# Tuning a minibinder against a rice ripening-related protein

The binder in this study covered a largely acidic surface on putative ripening-related protein 7 from Oryza sativa subsp. japonica. A long, glycine-rich loop offered exposed backbone for hydrogen bonding, nearby strands supplied carboxylates, and another loop presented an arginine. All structures and binding effects described here were computed, and it would take experiments to confirm them.

Target sequence: RRHHHDHHDKPGHHDGGFPAVMTVNGFEKGEDGGGPAACDGHYHSDGELIVALSTEWFAGGRRCHRRIRITPSEHGRRGGGGGRRAVEATVVDECDSRRGCKDDVVDSSPAVWRALGLDTDSGEVRVTWSDV

Starting 81-residue minibinder: QLKISMEQMNPGRLIRFIQATAEETAKKELSEEEAEEIFKVLFPAAKSPEDFKKLAEEVAEELKTKPVKEVIEEFKKRLKQ

Here is the predicted structure of the unmutated complex.
């Protein structure tokens, strides 16, 4: 192991990424959860692979339009799924921790849940995510 | 099709919904602070996400002819009972 006293450790370096709780929401106009997204002020389709991140991870918009890779943890999987599935999604919005969002949330479109092979009935699943 | 509870709604998107609706309906450009003030009046009173969005549309309709502060005060009174 290297000796580093100069703060060169990579931020967020973790085996398998950042542990998070993934929730589900709609993004479309006319939908319960729908509204213009923080990154661009636009509505988005629920068919897009998109997420809102908790405030610290949203990083003041520095992650806007960047991609993240999401992988369900073993505890977040429902039975019947095959090996580890990963999905890339684009950050379009913030889950505002100042307004009640927890600090470890990836709020994802239904398309992300479908691409991971997950049923939205539980509304929450444990995942890890990393920058792409 | 996706149904969520009031607790699951994203406040930031709802504040931006208020701004967009006021611009579309009343041609008023609400500041973030004004939209957030409206949000704080409507959200606790809304019975459902649909009800919230209907109330926001009603606010925007009133903004066609009245100043923002006046509309906020009217809805505060109305929604207290």
């Amino acid at each position: 192991r290297r000796h580093h006293h100069d703060h060169h450790d990579k931020p967020g370096h973790h085996d398998g990424g950042f542990p998070a709780v993934m929730t589900v929401n709609g993004f479309e106009k006319g939908e319960d959860g729908g509204g213009p997204a923080a990154c661009d002020g636009h509505y988005h389709s629920d068919g897009e692979l998109i997420v809102a991140l908790s405030t610290e991870w949203f990083a003041g918009g520095r992650r806007c339009h960047r991609r993240i890779r999401i992988t369900p943890s073993e505890h977040g999987r429902r039975g019947g799924g095959g090996g580890r599935r990963a999905v890339e999604a684009t950050v379009v919005d913030e889950c505002d921790s100042r307004r009640g969002c927890k600090d470890d949330v990836v709020d994802s479109s239904p398309a992300v849940w479908r691409a991971l092979g997950l049923d939205t009935d539980s509304g929450e699943v444990r995942v890890t995510w990393s920058d792409v | 099709q996706l149904k969520i509870s009031m607790e699951q709604m994203n406040p930031g998107r709802l504040i931006r919904f208020i701004q967009a609706t006021a611009e579309e309906t009343a041609k008023k450009e609400l500041s973030e602070e004004e939209a957030e003030e409206i949000f704080k009046v409507l959200f606790p009173a809304a019975k459902s996400p649909e009800d919230f969005k209907k109330l926001a549309e009603e606010v925007a309709e009133e903004l066609k002819t009245k100043p923002v502060k006046e509309v906020i005060e009217e809805f505060k009174k109305r929604l207290k009972q």

In the starting model, the binder's N-terminal loop lay along target Asn25 and Asp32. Its first helix directed Arg13 and Arg16 toward target Asp93, its second reached target Arg99, and its third placed Lys53 against the glycine-rich loop. Each trial modified the parent sequence, meaning the best binder so far.

## Trial 1: Thr25→Ile/Glu36→Asp/Asp51→Glu/Val68→Ala

With the parent sequence as the baseline, Thr25→Ile/Glu36→Asp/Asp51→Glu/Val68→Ala slightly raised predicted affinity. Only position 36, in helix 2, touched the target consistently, and the shorter aspartate kept its salt bridge to target Arg99. Elsewhere, binder Met9 settled against target Asp32, and binder Lys53 gained a hydrogen bond to that residue's backbone. No single substitution could be credited, and all four were carried forward.

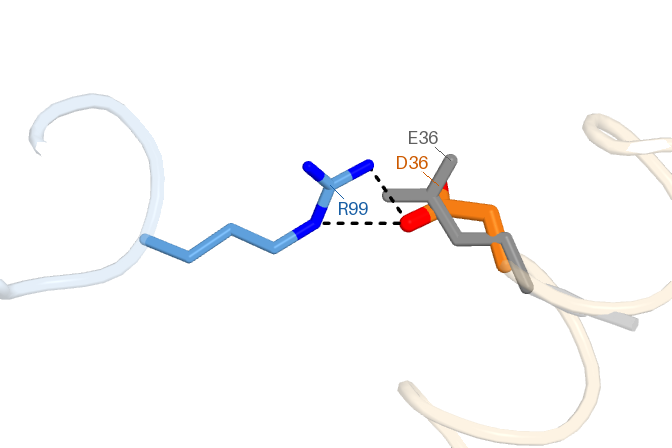
Glu36→Asp beside target Arg99, with the old side chain gray, the new one orange and the target blue. Dashes in these pictures mark polar contacts in a single prediction; only those that persist from model to model count as bonds in the text.

## Trial 2: Phe39→Tyr/Lys80→Gly

Phe39→Tyr/Lys80→Gly, compared with the parent sequence, was predicted to roughly preserve affinity. Phe39 in binder helix 2 had only grazed target Arg99, and tyrosine made no lasting contact; neither did position 80 in helix 4. The salt bridge from binder Glu24 to target Lys29 disappeared, as did the new Lys53 hydrogen bond, suggesting that both were dispensable. The parent sequence was retained.

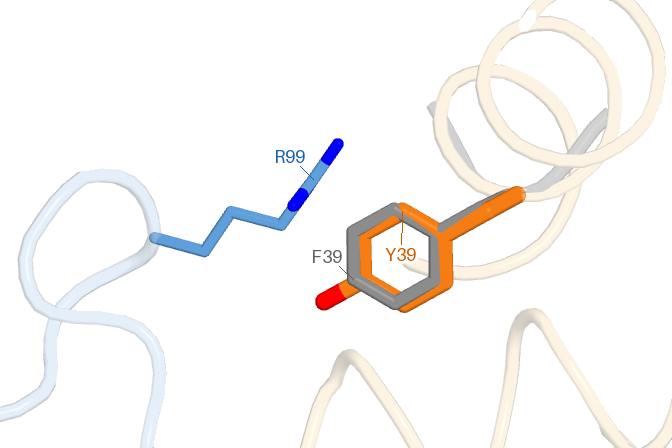
Phe39→Tyr, shown with target Arg99.

## Trial 3: Ile4→Leu/Glu23→Lys/Ala45→Asn/Pro49→Gly

As for Ile4→Leu/Glu23→Lys/Ala45→Asn/Pro49→Gly, it left computed affinity about as it was. Binder Ile4 had rested against target Asp32 and bonded to it through the backbone, whereas leucine leaned on target Asn25. Glycine at the start of helix 3 gave up most of proline's contact with Asp32, while positions 23 and 45 stayed off the interface. New contacts from binder Gln1 to target Glu28 and binder Leu2 to target Pro110 may have offset the losses. The set was not kept.

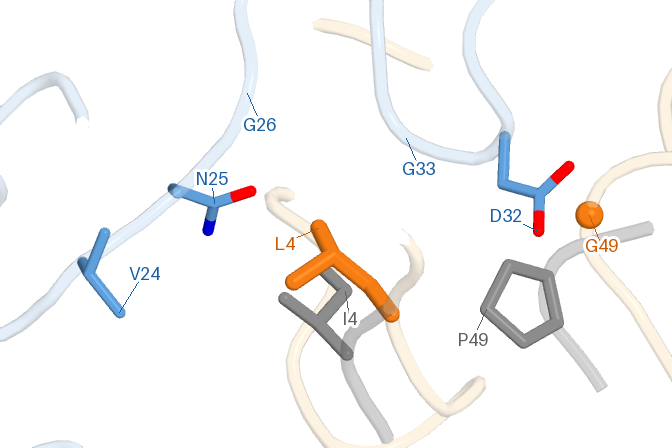
Ile4→Leu/Pro49→Gly, with target Asn25, Asp32 and their neighbors.

## Trial 4: Ile4→Phe/Gln8→Arg/Met9→Tyr/Asn10→Pro

Relative to the parent sequence, Ile4→Phe/Gln8→Arg/Met9→Tyr/Asn10→Pro made a far poorer predicted binder. In the binder's N-terminal loop, Ile4 and Met9 had touched target Asp32, while Gln8 and Asn10 had hydrogen-bonded to target Asn25 and Glu94. The variant could not be placed reliably on the target and was dropped. Bulky rings and a rigid proline may have distorted the loop.

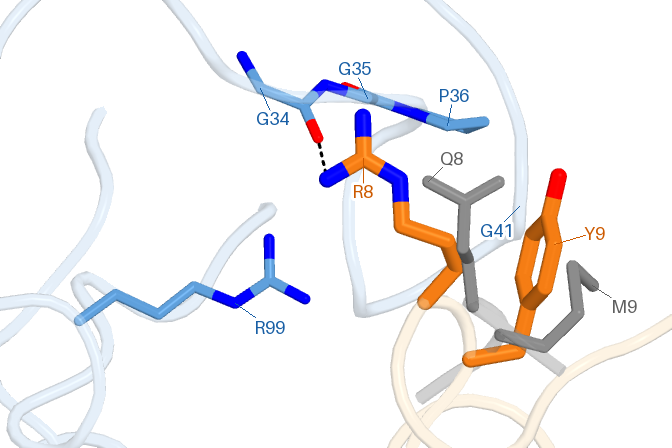
Gln8→Arg/Met9→Tyr, with the old binder overlaid on the new pose near target Gly34, Pro36 and Arg99.

## Trial 5: Arg16→Met/Lys53→Thr

Against the parent baseline, Arg16→Met/Lys53→Thr sharply lowered predicted affinity. Binder Arg16 had formed a salt bridge with target Asp93 and lain across Pro36, Ala37 and Ala38. Binder Lys53 had hydrogen-bonded to the target backbone at Glu31, Asp32 and Gly34. Methionine lacks the charge and threonine the reach for those roles, which may explain why no dependable pose emerged. Both were discarded.

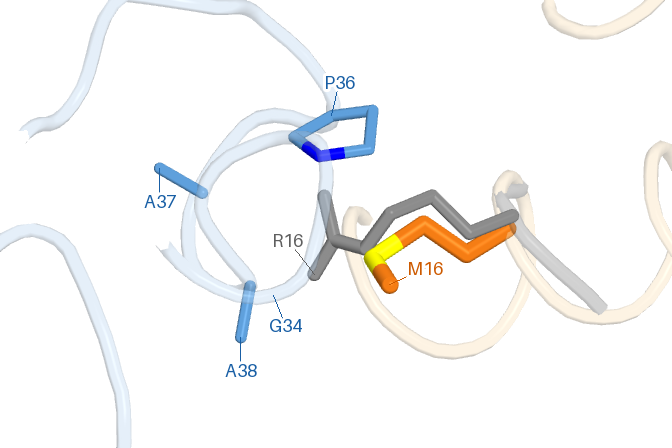
Arg16→Met, with the old binder superimposed on the new pose beside target Pro36, Ala37 and Ala38.

## Trial 6: Met9→His/Arg13→Val

Met9→His/Arg13→Val, compared with the parent sequence, was predicted to reduce affinity greatly. Binder Arg13 had paired with target Asp93 and Asp107, nestled against Phe27 and bonded to the glycine-rich loop's backbone. Binder Met9 had simply touched target Asp32. The new binding mode was uncertain, but a short, uncharged valine seemed the likelier problem. The parent sequence stood.

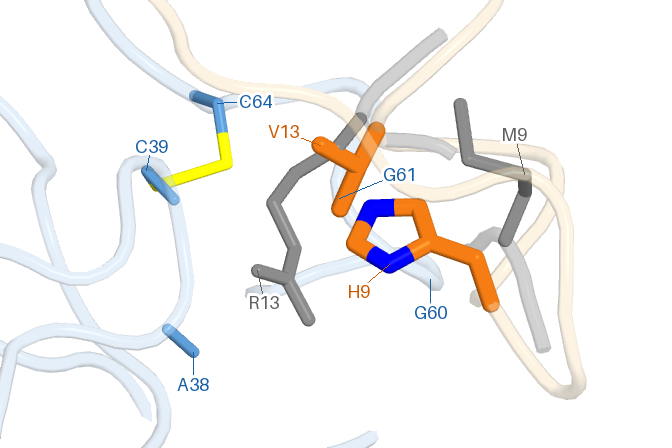
Met9→His/Arg13→Val, with the old binder overlaid on the new pose near target Ala38, Cys39 and Cys64.

## Trial 7: Leu14→Ala/Glu74→Leu

The pair Leu14→Ala/Glu74→Leu improved modelled affinity. Neither position, in binder helices 1 and 4, contacted the target steadily before or after. Binder Asn10 gained a hydrogen bond to target Asp93, while binder Met9 left target Asp32. A smaller neighbor for Arg13 might have let the helix settle differently, but the contacts gave no clear explanation. Both substitutions entered the parent sequence.

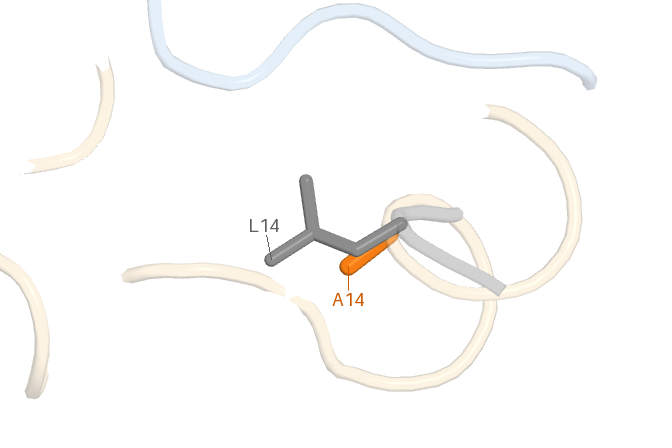
Leu14→Ala, with no target residue close enough to draw.

## Trial 8: Arg13→Thr/Phe17→Ser

Relative to the parent sequence, Arg13→Thr/Phe17→Ser was expected to make a much poorer binder. Threonine still touched target Gly35 and hydrogen-bonded to Asp93, but the salt bridges to Asp93 and Asp107 and the packing against Phe27 were gone. Binder position 17, a helical turn away, only brushed the target loop in either form. New packing elsewhere apparently could not compensate, suggesting that polarity without length and charge was insufficient at position 13. The pair was rejected.

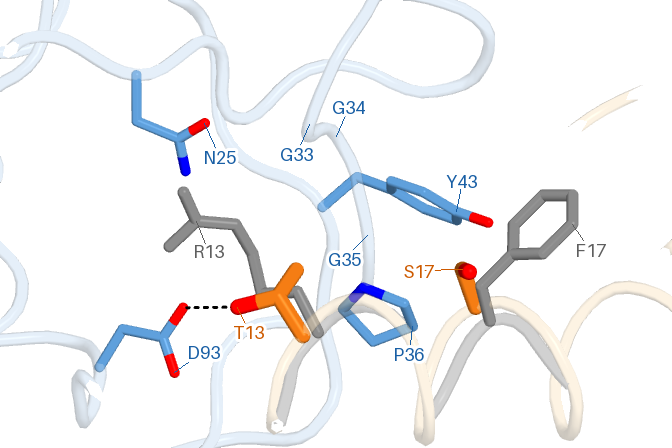
Arg13→Thr/Phe17→Ser, with target Gly35, Pro36, Tyr43 and Asp93.

## Trial 9: Pro11→Tyr/Arg13→Tyr

With the parent sequence as the baseline, Pro11→Tyr/Arg13→Tyr greatly lowered computed affinity. Pro11, at the start of binder helix 1, had rested against target Arg99, and Arg13 had engaged the target's aspartates. No trustworthy pose remained. Tyrosine is large but neutral, so bulk probably could not replace charge, though losing proline may also have mattered. Neither was kept.

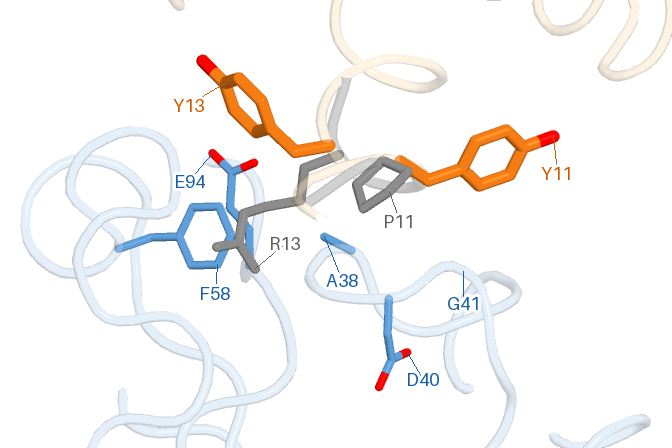
Pro11→Tyr/Arg13→Tyr, with the old binder laid over the new pose near target Asp40, Phe58 and Glu94.

## Trial 10: Asn10→Asp/Glu24→Met

Asn10→Asp/Glu24→Met, compared with the parent sequence, was predicted to reduce affinity severely. Binder Asn10 had hydrogen-bonded to target Asp93 and the Glu94 backbone, and binder Glu24 had paired with target Lys29. The new contacts could not be assigned with confidence. Because the Lys29 bridge had vanished harmlessly in trial 2, repulsion between the new aspartate and the target's acids was the more plausible cause. The variant was set aside.

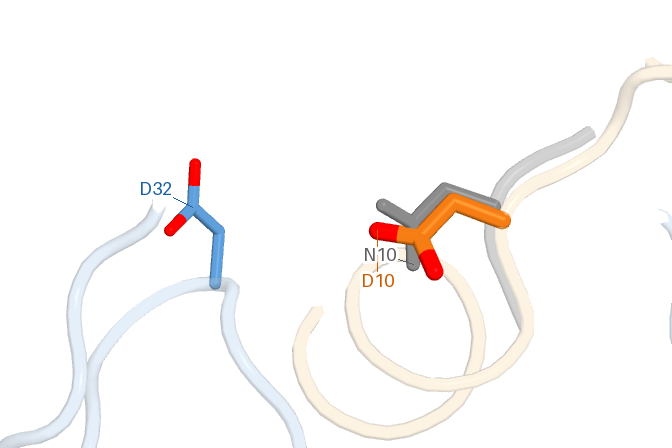
Asn10→Asp, with the old binder superimposed on the new pose near target Asp32.

## Trial 11: Ile4→Leu/Arg13→Leu

As for Ile4→Leu/Arg13→Leu, it weakened predicted affinity drastically. The parent's contacts from Ile4 to target Asp32 and from Arg13 to the target's aspartates gave way to an unreliable pose. Leu4 had been tolerated in trial 3, so suspicion fell mainly on Leu13, a hydrocarbon with nothing to offer carboxylates. The parent sequence was unchanged.

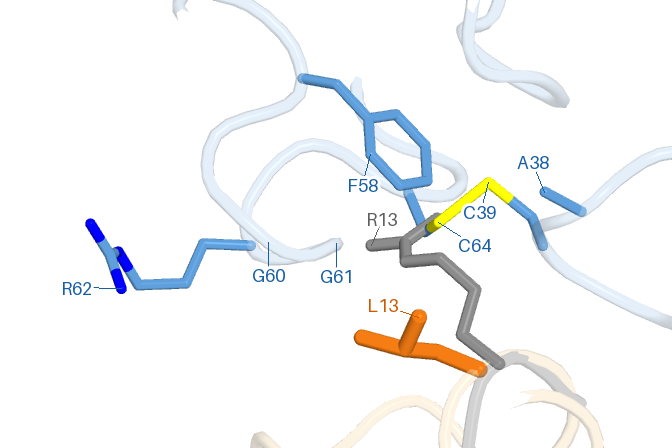
Arg13→Leu, with the old binder overlaid on the new pose near target Ala38, Phe58 and Arg62.

## Trial 12: Asp36→Glu/Phe39→Tyr/Glu51→Asp/Val59→Ala

Relative to the parent sequence, Asp36→Glu/Phe39→Tyr/Glu51→Asp/Val59→Ala made a far poorer binder in the predictions. Binder Glu36 kept the salt bridge to target Arg99, while Tyr39 only skimmed that arginine, against which phenylalanine had by now packed. Positions 51 and 59 in helix 3 made no steady contact. Further away, binder Arg13 lost its bridge to target Asp107 while gaining loop contacts, and binder Ile4 lost its hydrogen bond to target Asp32. These modest substitutions may together have shifted how the binder sat, and none was adopted.

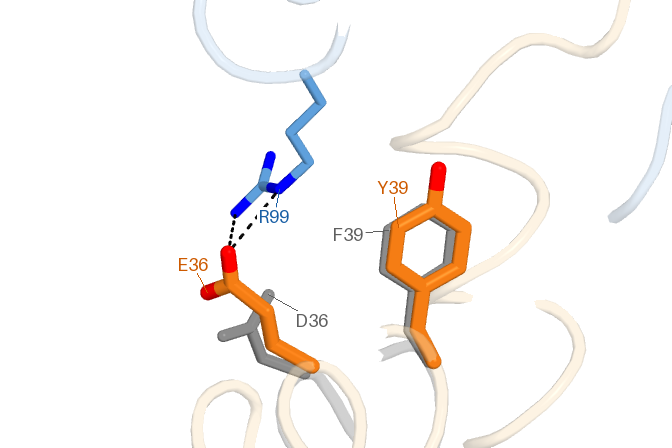
Asp36→Glu/Phe39→Tyr beside target Arg99.

## Trial 13: Ile15→Asp/Arg16→Trp

Against the parent baseline, Ile15→Asp/Arg16→Trp steeply lowered expected affinity. In binder helix 1, Ile15 had leaned on target Arg99, and Arg16 had linked target Asp93 to the Pro36 backbone. Aspartate might in principle pair with Arg99, but no convincing complex formed. As in trial 5, losing the binder's arginine probably contributed. The pair was dropped.

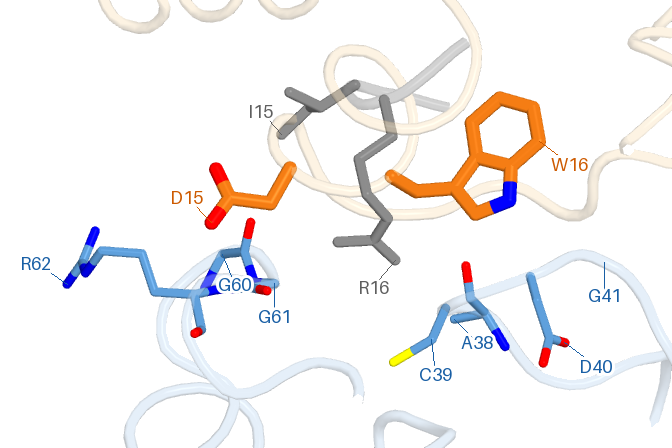
Ile15→Asp/Arg16→Trp, with the old binder laid over the new pose near target Ala38, Asp40 and Arg62.

## Trial 14: Ile4→Leu/Ala60→Val

Ile4→Leu/Ala60→Val, compared with the parent sequence, was predicted to reduce affinity. Leucine preserved isoleucine's contacts with target Asp32, and position 60 stayed off the interface. Binder Leu2 gained contact with target Pro110, but binder Lys53 lost its bond to the Asp32 backbone. That loss had been harmless in trial 2, so the contacts did not explain the decline; valine may have crowded helix 3. Neither substitution was retained.

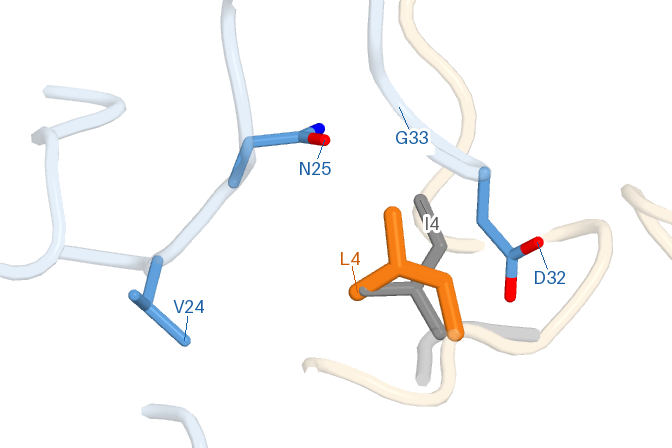
Ile4→Leu, with target Val24, Asn25, Asp32 and Gly33.

## Trial 15: Glu23→Lys/Phe39→Tyr

The pair Glu23→Lys/Phe39→Tyr improved predicted affinity. Position 23 in binder helix 1 made no stable contact in either form, Tyr39 touched target Arg99 more lightly than phenylalanine had, and binder Asn10 lost its bond to target Asp93. Direct contacts therefore offered no explanation. Swapping an acid for a base may have suited the acidic surface at a distance, although the trial 3 set containing Lys23 had been neutral. Both substitutions were kept.

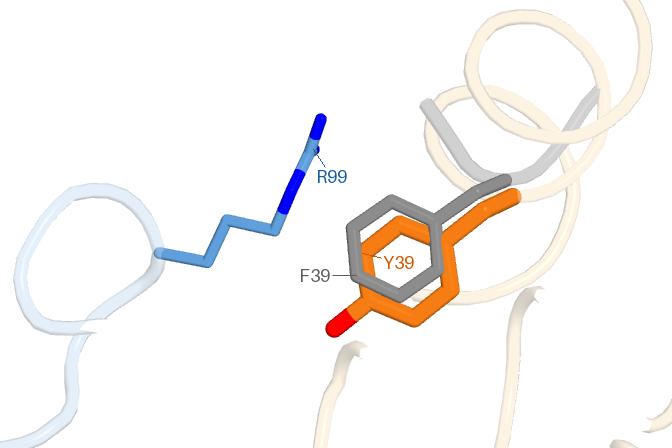
Phe39→Tyr, shown with target Arg99.

## The final design

Trial 15 gave the best design overall, predicted to bind far better than the start and with a confidently modelled interface. It carried Leu14→Ala/Glu23→Lys/Thr25→Ile/Glu36→Asp/Phe39→Tyr/Asp51→Glu/Val68→Ala/Glu74→Leu.

Final sequence: QLKISMEQMNPGRAIRFIQATAKEIAKKELSEEEADEIYKVLFPAAKSPEEFKKLAEEVAEELKTKPAKEVIELFKKRLKQ

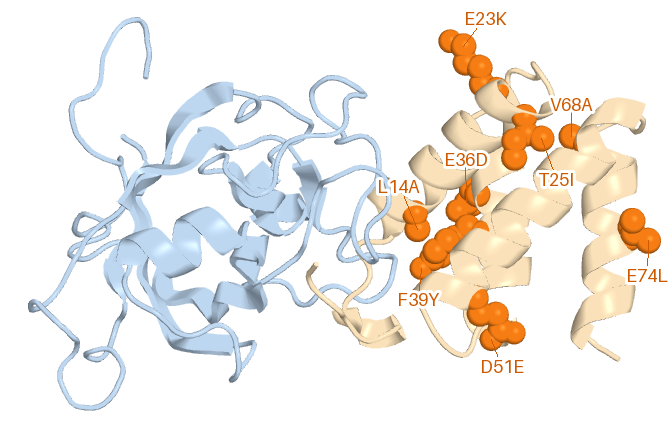
The final complex, with the target pale blue, the binder pale orange and side chains that differ from the start as orange spheres.

## What this target wants from a binder

The predictions favored long, positively charged side chains at the center of the interface. Binder Arg13 paired with target Asp93 and Asp107, binder Arg16 joined Asp93 to the glycine-rich loop, and binder Lys53 bonded to that loop's backbone. Every variant replacing one of them fared far worse, though each also carried another substitution.

Around this center, the favored designs kept a neutral Asn10 beside the target's acids and an N-terminal loop whose Leu2, Ile4 and Gln8 followed target Asn25 and Asp32. They met target Arg99 with nonpolar Pro11 and Ile15 and an acidic Asp36.

The predictions argued against neutral replacements for either binder arginine, an acid at position 10, and wholesale changes to the N-terminal loop. Gains came from sets of substitutions at the rim or away from the interface, and only when the arginine salt bridges stayed intact.